The target is an XRE-family transcriptional regulator from Alkalibacterium, a bacterial protein that binds DNA through a helix-turn-helix domain. The chain used here may be only one domain of it.

Target sequence: MIGERLKSLRKTKQQTQEDVAKSIGVSRAAYSHFENNRNEPDIEIIKKLSDHFQVSTDYILGSDIPSWATQEDVIEIEKILDENAKMTFGGEELNEEEREDVRQVLRASLWRKLQKKKVRDTNE

The binder is a nanobody, and this is where it started:

Starting binder: QVQLQESGGGLVQAGGSLRLSCAASGSISGARSATWYRQAPGKQREWVATMIRDGTITYASSVEGRFTLSRDNAKNTVYLQMNSLKPEDTAVYYCNLFLSNVNYWGQGTQVTVSS

The predicted pose of the binder on its target:
């Protein structure tokens, strides 16, 4: 679950629970509950944990890269994301946070699409 | 691709100060976090300080009150002001930027604090 992953990330960096809690703006007790799976962090906290631990939100959630994915699949997905780096809405460019939110949804959709294609190709 | 170059290291007596710079080849305004690490010979790499996107800065207890992390987006540079230096601060200091889900690392700058 997410708690074990948080604990592993923290220990790898030799940080205390207080260090992480301060960074994400919660009490040490609240953070401890995330590590022990007594409470689940909301999306805002997950984004701050991602920033603090320097990993994707998908890694924290345990869905960063599908187990069936090849290295070539990863390169292709990231190339598509890079080619669509500029994003506008209503005539305004998205800010960095808005772009990252859109990228995470798009990345998940592209992985699902690729999975369906691979199943279809195998059955043909 | 963003390249990082640390500078400002050197030899200093205990109690002295140094300011480390981490210059990036591209914009740092979109960085999700900026982090300093250090590594002494024969030891594991040690976390020093992190600034996340909202500007919140967190320090390791061994440096809190003595070190100050800052950044200058116009110069694409992250700084570590190191005051009241101790011999145990001797290490190679590494800058890291977390940007577009990629970790970029510098080559490191040596800091040596003599007693």
């Amino acid at each position: 679950m997410i708690g074990e992953r948080l604990k592993s990330l923290r220990k790898t960096k030799q940080q205390t629970q207080e260090d992480v809690a301060k960074s994400i703006g919660v009490s040490r007790a609240a953070y401890s509950h995330f590590e022990n799976n007594r409470n689940e962090p909301d999306i805002e906290i997950i984004k701050k944990l991602s920033d603090h631990f320097q990993v994707s939100t998908d890694y924290i959630l345990g869905s960063d890269i599908p187990s069936w994915a090849t290295q070539e699949d990863v390169i292709e997905i990231e190339k598509i994301l890079d080619e669509n780096a500029k994003m506008t809405f209503g005539g305004e460019e998205l800010n960095e946070e808005e772009r990252e939110d859109v990228r995470q949804v798009l990345r998940a959709s592209l992985w699902r699409k690729l999975q369906k294609k691979k199943v279809r190709d195998t059955n043909e | 691709q963003v390249q990082l170059q640390e500078s400002g290291g050197g030899l200093v007596q205990a109690g002295g100060s140094l300011r480390l710079s981490c210059a990036a080849s591209g914009s740092i305004s979109g960085a999700r976090s900026a982090t300093w690490y250090r590594q002494a010979p024969g030891k594991q790499r040690e976390w020093v300080a992190t600034m996340i996107r909202d500007g919140t800065i967190t320090y390791a207890s061994s440096v809190e009150g003595r070190f100050t992390l800052s950044r200058d987006n116009a110069k694409n540079t992250v700084y570590l002001q190191m005051n009241s230096l101790k011999p145990e601060d001797t290490a190679v200091y590494y800058c890291n930027l977390f940007l577009s889900n990629v970790n970029y690392w510098g080559q490191g700058t040596q800091v040596t604090v003599s007693s």

Numbering runs straight along each chain, so it won't match the usual antibody schemes. The starting nanobody sat on a patch made of helix residues (K13, D19, S23, K48, S50, D51, H52) and loop residues (Q14, Q15, Q54, V55). The patch is mostly polar, with a base at K48 and an acid at D51. The binder's R32 and R53 formed salt bridges with D51, its D54 formed one with K48, and its F98 lay against Q54 and V55. Everything below, structures and binding effects alike, was calculated, and none of it was tested at the bench.

The first candidate was G30D + R32Q + Y59P + N101V. In CDR1, G30 had no steady contact, while R32 hydrogen-bonded to the target's S50 and paired with D51. Y59 (CDR2) and N101 (CDR3) only grazed D19 and S56. Tagged with these four, the binder was predicted to bind the target much less readily, so the starting design stayed the current lead. The model gave no trustworthy placement, so there are no new contacts to read, and the old ones don't show which mutation did the harm.

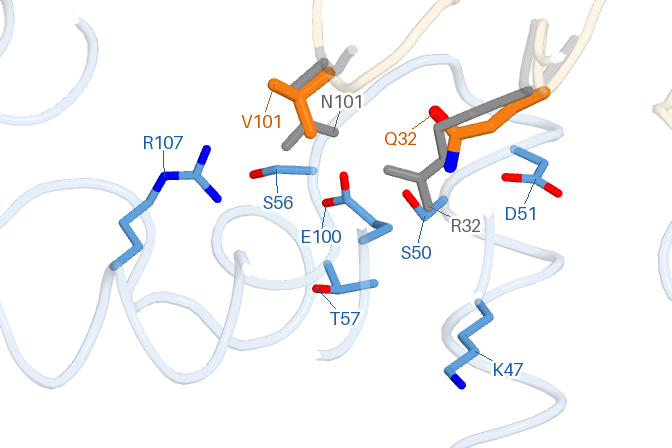
R32Q and N101V, with the old side chains in gray, the new ones in orange and target residues including S50, D51 and S56 in blue. Throughout, dashed lines are the polar contacts of just the one model drawn; only those that persist from model to model count as bonds in the text.

Next came R32L + I52H + T56L. R32 still had its S50 and D51 contacts; in CDR2, I52 lay against K48, D51 and the target's H52, and T56 against S23. With these mutations on board, the binder's engagement with the target was predicted to be enhanced, and all three went into the current lead. The pose shifted. L32 touched nothing steadily, L56 rested on K48, and the binder's new H52 hydrogen-bonded to D51 and to the backbone of S23. The binder's W47 gained contact with S23 and the target's H52, while T35 and Y37 lost hydrogen bonds to Q54 and K13. The likely gain is that histidine can form polar bonds that isoleucine can't, though the three mutations weren't separated.

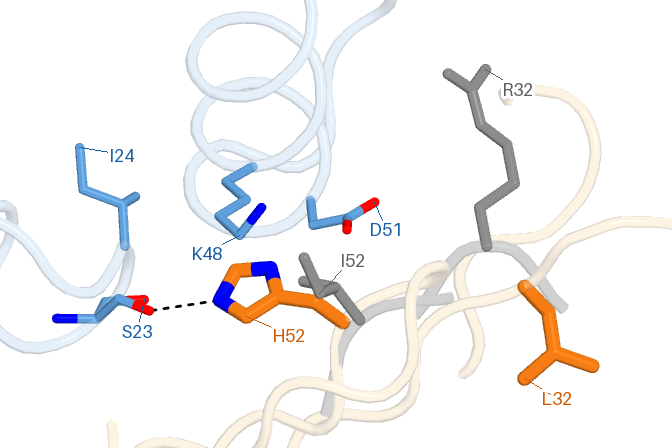
I52H and R32L, with the old binder laid onto the new pose, near the target's S23, I24, K48 and D51.

R53Y + Y59D + N103S followed. R53 in CDR2 was busy: it lay against K47 and D51, hydrogen-bonded to S50, formed a salt bridge with D51, and bonded to D51 through its own backbone as well. Y59 brushed K22, and N103 in CDR3 hydrogen-bonded to Q54, including its backbone. The predicted annotation for this set was strongly affinity-reducing, and the current lead was unchanged. No reliable pose came out. A plausible cause is that tyrosine has no positive charge to offer D51, but the other two mutations could have contributed.

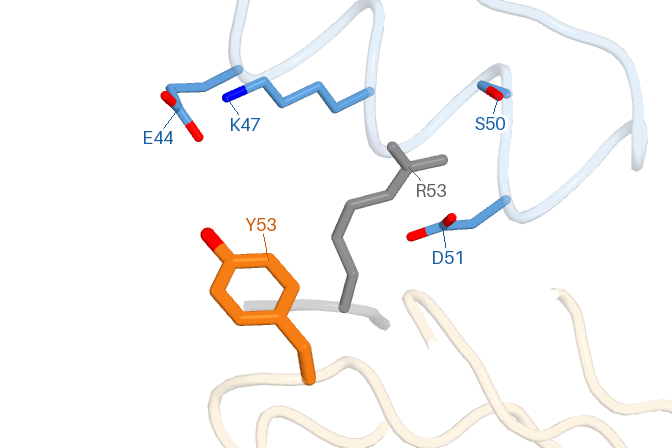
R53Y, with the variant laid onto the earlier pose, near the target's E44, K47, S50 and D51.

T50L was a single mutation. T50, in CDR2, had made only glancing contact with S23. Probably, T50L left the binder binding the target more tightly, and it was carried forward. L50 now lay against D51 and the target's H52. The extra nonpolar surface of leucine probably explains it, and since nothing else was changed, the predicted gain belongs to this mutation.

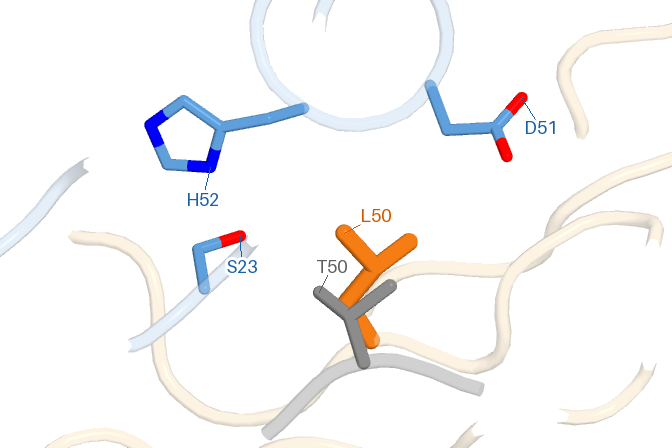
T50L beside the target's S23, D51 and H52.

The next candidate was L32F + N96S + F98W + N103T. L32 had no steady contact, N96 hydrogen-bonded to Q54, F98 lay against Q54 and V55, and N103 bonded to Q54 and its backbone. The variant's predicted affinity for the target increased, and all four mutations joined the current lead. F32 still touched nothing steadily, S96 kept the bond to Q54, W98 covered the same two residues, and T103 swapped its hydrogen bonds for simple contact with Q54. R53 gained a bond to the backbone of K47, but S33 lost its bond to D51 and Y37 let go of Q54. That is a mixed ledger, and the contacts don't really explain the gain.

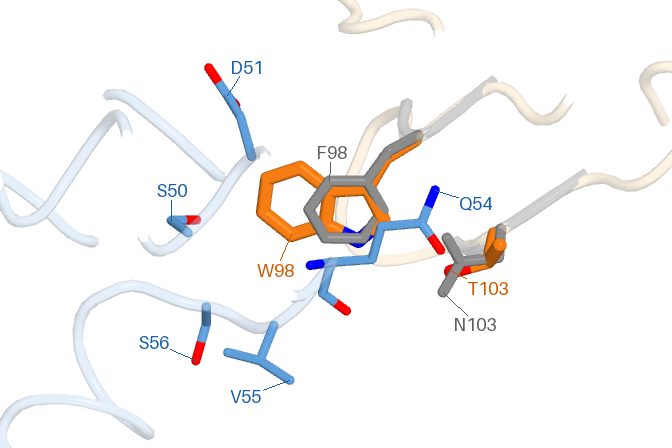
F98W and N103T, with the old binder laid onto the new pose, near the target's S50, D51, Q54, V55 and S56.

Then T35S + R53L + L56F + S96D. T35 just grazed Q54, R53 held K47, S50 and D51, L56 covered K48, and S96 bonded to Q54. Tagged with this set, the binder was predicted to bind the target far less readily, and the current lead stood. The new side chains couldn't be placed with any confidence. Leucine at 53 gives up the charge facing D51, which is a reasonable suspect, but with four mutations at once it is no more than that.

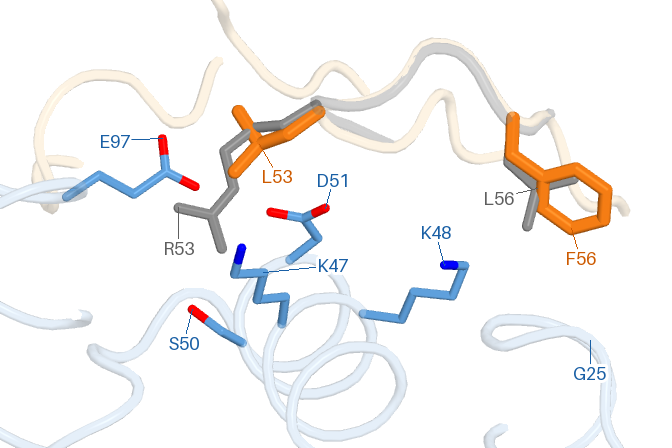
R53L and L56F, with the variant laid onto the earlier pose, near target residues including K47, K48, S50 and D51.

H52I was tried by itself. The binder's H52 hydrogen-bonded to D51 and to the backbone of S23, and lay against I24, K48 and D51. With H52I, engagement with the target was predicted to be severely impaired, so histidine stayed. The model no longer settled on a believable interface. Isoleucine can't replace those hydrogen bonds, which probably matters here. The starting design did carry I52, though, so the cost seems to depend on the surroundings that came later.

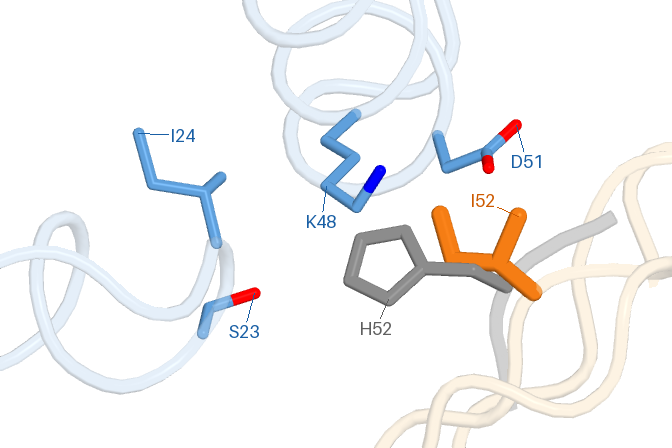
H52I, with the variant laid onto the earlier pose, near the target's S23, I24, K48 and D51.

R53S + D54S + L56P + S96D went after the charged pair. R53 held D51, D54 formed a salt bridge with K48 despite sitting close to the like-charged E44, L56 lay on K48, and S96 bonded to Q54. The predicted annotation was affinity-reducing by a wide margin, and nothing was kept. There was no dependable pose to inspect. Two neutral serines remove both salt bridges, the likeliest cost, although L56P and S96D cloud the picture.

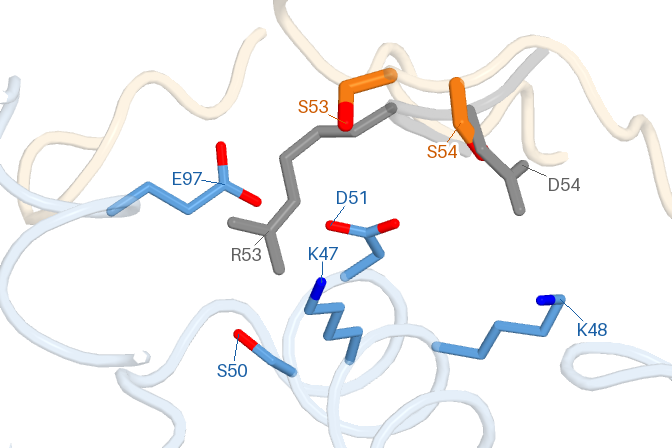
R53S and D54S, with the variant laid onto the earlier pose, near target residues including K47, K48, S50 and D51.

L50Y was another lone mutation, at the position where leucine lay against D51 and the target's H52. Probably, L50Y left the binder binding the target much less tightly, and L50 was retained. The model couldn't seat the tyrosine convincingly. Tyrosine is bulkier than either threonine or leucine, so crowding is a fair guess.

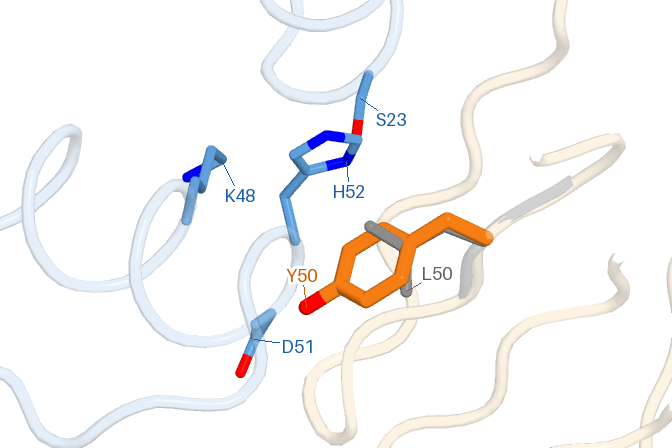
L50Y, with the variant laid onto the earlier pose, near the target's S23, K48, D51 and H52.

The CDR3 candidate L97T + W98F + T103S came next. L97 skimmed Q54, W98 lay against Q54 and V55, and T103 sat on Q54. The variant's predicted affinity for the target decreased sharply, leaving the current lead as it was. No usable interface was returned. Phenylalanine had already served at 98 in earlier leads, so W98F alone is a poor explanation, and the contacts don't say what else went wrong.

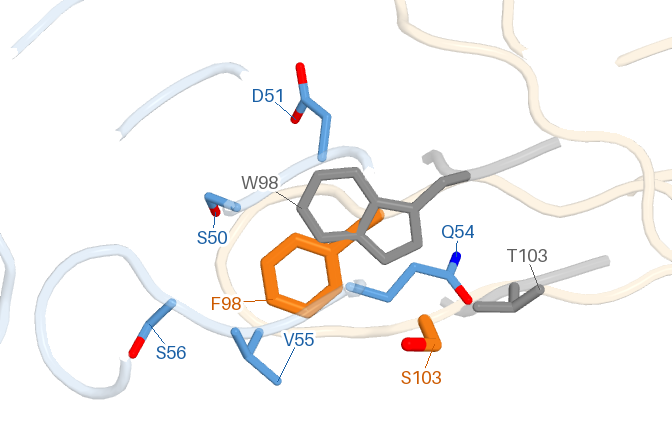
W98F and T103S beside the target's S50, D51, Q54, V55 and S56.

L50I + Y59I + W98F put the same change at 98 in different company. L50 was on D51 and the target's H52, Y59 brushed K22, and W98 covered Q54 and V55. Tagged with these three, the binder was predicted to bind the target more readily, and all of them entered the current lead. I50 kept D51 but dropped H52, I59 still only skimmed K22, and F98 now reached S50 as well as Q54 and V55. S33 regained its bond to D51 and N101 settled against S56, while R53 lost its bond to the backbone of K47. The wider contact from F98 may have helped, but the mutations weren't separated.

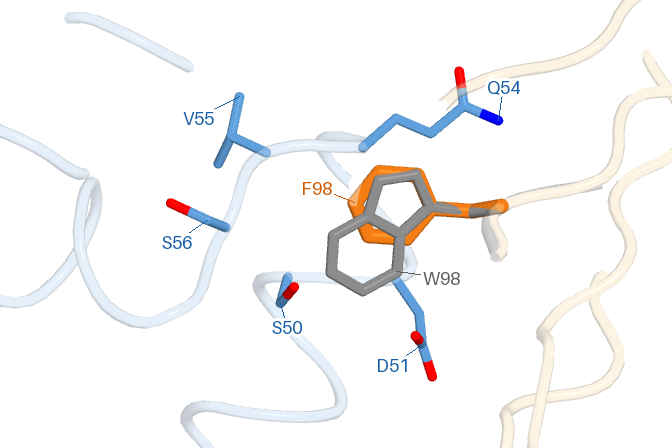
W98F, with the old binder laid onto the new pose, near the target's S50, D51, Q54, V55 and S56.

D54E + T58V + I59R was built on that. D54 paired with K48, T58 lay on S23 and hydrogen-bonded to its backbone, and I59 skimmed K22. With these mutations, engagement was predicted to be badly impaired, and none was adopted. Again there was no pose worth reading. D54E keeps the negative charge, so charge loss can't be blamed there; I59R, however, brings a positive charge toward the positive K22, which may have hurt.

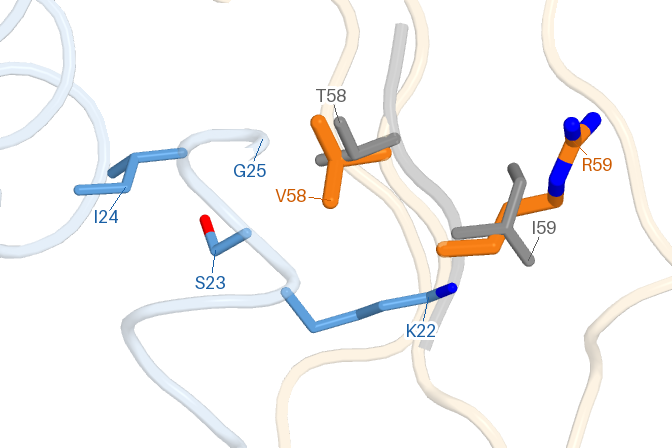
T58V and I59R, with the variant laid onto the earlier pose, near the target's K22, S23, I24 and G25.

For S33G + L56I + L97R, S33 bonded to D51 and lay against it, L56 covered K48, and L97 had no steady contact. The predicted annotation was heavily affinity-reducing, and the current lead held. The interface couldn't be modelled with confidence. Glycine has no side chain to bond D51, a likely part of the loss, with the other two unresolved.

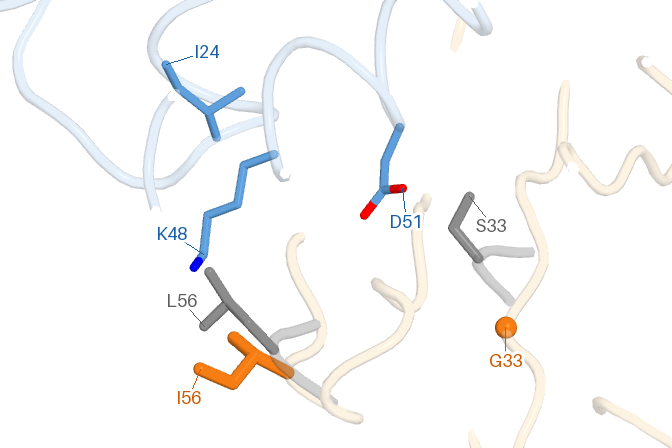
L56I and S33G, with the variant laid onto the earlier pose, near the target's I24, K48 and D51.

H52I + T58N + T103Q touched three contact positions: H52 on S23, I24, K48 and D51, T58 on S23, and T103 on Q54. Probably, this set left the binder binding the target far less tightly, and it was dropped. No firm placement emerged. The result fits the lone H52I candidate, where the polar contacts of histidine were also lost, but it says little about 58 or 103.

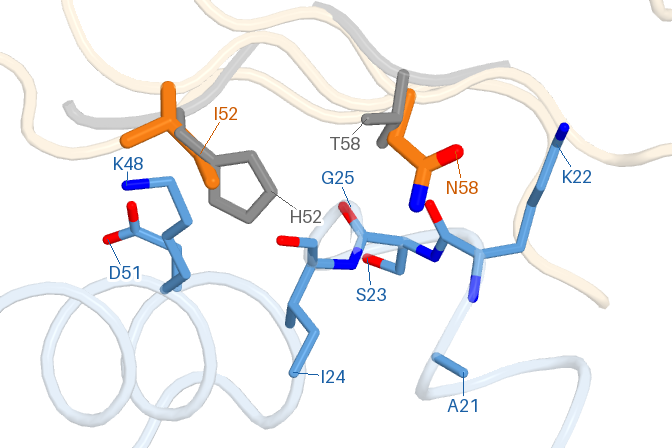
H52I and T58N, with the variant laid onto the earlier pose, near target residues including S23, I24, K48 and D51.

H52I + L56T + T58N + I59Y changed a whole stretch of CDR2. H52 and T58 held S23 as before, with H52 also on I24, K48 and D51; L56 covered K48, and I59 skimmed K22. The variant's predicted affinity for the target fell steeply, and the current lead remained. The model found no stable answer for the new side chains. Losing histidine's hydrogen bonds is again the simplest reading, and L56T also shrinks the nonpolar surface over K48.

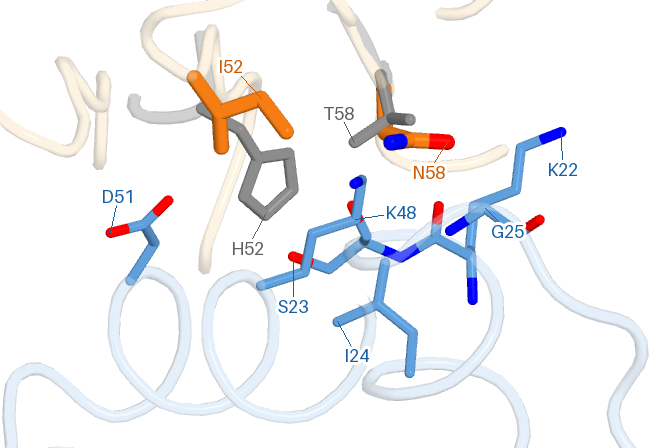
H52I and T58N, with the variant laid onto the earlier pose, near target residues including K22, S23, K48 and D51.

F98L + N101F + T103A returned to CDR3, where F98 lay on S50, Q54 and V55, N101 on S56, and T103 on Q54. Tagged with these, the binder was predicted to bind the target much less readily, so all three were left out. Their contacts couldn't be assigned. Leucine lacks the aromatic ring that both earlier residues at 98 had, which may be the problem, though N101F also adds a lot of bulk.

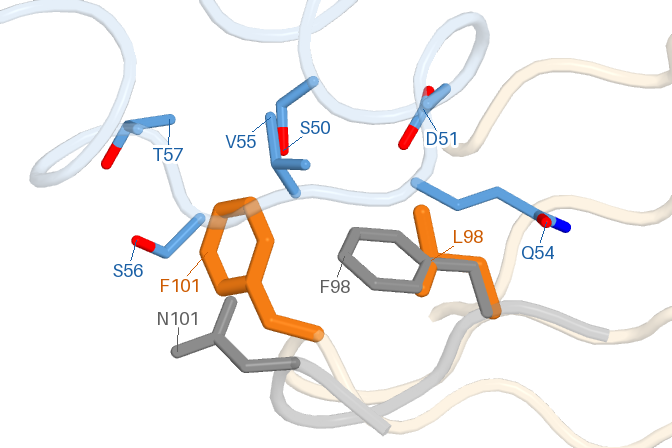
F98L and N101F, with the variant laid onto the earlier pose, near target residues including S50, Q54, V55 and S56.

H52I + I59Y + S96N put back three residues from the starting design. H52 held S23, I24, K48 and D51, I59 skimmed K22, and S96 bonded to Q54. With them, engagement was predicted to be strongly impaired, and the current lead was untouched. No credible pose was found. All three had been acceptable together at the start, so the loss probably reflects the changed surroundings, with H52I the best-supported culprit.

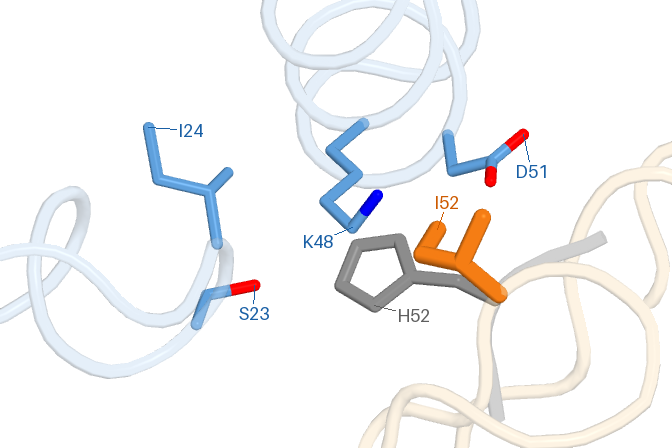
H52I, with the variant laid onto the earlier pose, near the target's S23, I24, K48 and D51.

I50K + R53H + L97H + N101Q followed. I50 lay against D51, R53 held S50 and D51, L97 had no steady contact, and N101 sat on S56. The predicted annotation was affinity-reducing, and severely so; nothing carried over. The model offered no interface to trust. Histidine is a much weaker base than arginine, so a poorer match to D51 is plausible, but four mutations share the blame.

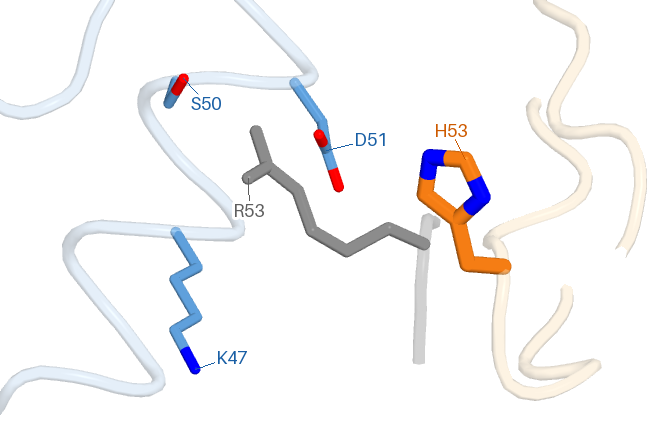
R53H, with the variant laid onto the earlier pose, near the target's K47, S50 and D51.

I50V + D54G + S96Y changed I50 on D51, D54 on K48, and S96 on Q54. Probably, this trio left the binder binding the target far less tightly, and the current lead stayed put. The new contacts were too uncertain to describe. Glycine can't supply the negative charge that faced K48, a likely cost, while the shares of I50V and S96Y stay unknown.

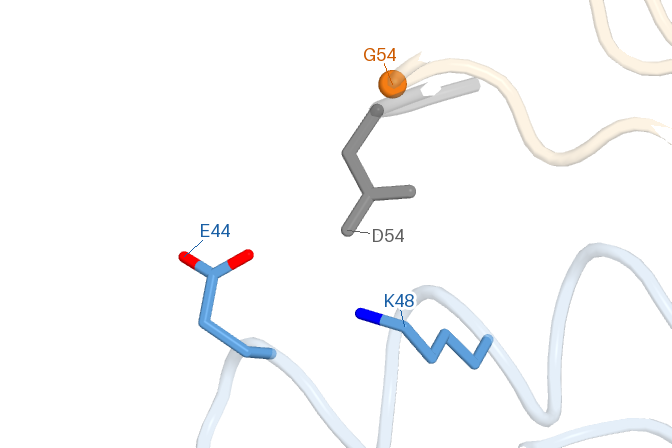
D54G, with the variant laid onto the earlier pose, near the target's E44 and K48.

That makes the L50I + Y59I + W98F candidate the overall best, predicted to be far better than the starting design and with a confidently modelled interface.

Best design: QVQLQESGGGLVQAGGSLRLSCAASGSISGAFSATWYRQAPGKQREWVAIMHRDGLITIASSVEGRFTLSRDNAKNTVYLQMNSLKPEDTAVYYCSLFLSNVTYWGQGTQVTVSS

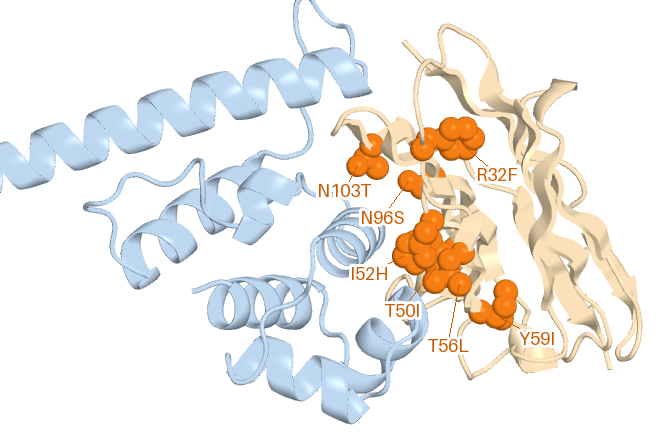
The whole complex, target in pale blue and binder in pale orange, with side chains that differ from the start as orange spheres.

As for what this target wants, the predictions favor a charge-matched CDR2. At 53 they favor arginine, facing D51 and S50: tyrosine, leucine, serine and histidine all sat in losing sets. At 54 they favor aspartate, facing K48; serine, glutamate and glycine all lost in company, so charge alone may not be enough. Histidine at 52 has the firmest support, because isoleucine lost there even by itself, though it had been tolerated in the starting design.

Around those, 50 suits a medium-sized nonpolar residue, leucine or isoleucine, against D51; tyrosine alone was a clear loss. Leucine at 56 covers K48, and threonine at 58 holds S23, but their alternatives were only tested in groups. In CDR3, an aromatic at 98 suits Q54 and V55, with phenylalanine and tryptophan both having worked. A small polar residue at 96 can bond Q54, and threonine at 103 adds contact there. S33 on D51 and N101 on S56 look worth keeping. Position 32 made no steady contact in the better designs, so its original salt bridge seems dispensable.

The things to avoid are neutralizing 53 or 54, bulk at 50, and reverting 52 to isoleucine. Treat the other warnings as provisional until each mutation is tried alone.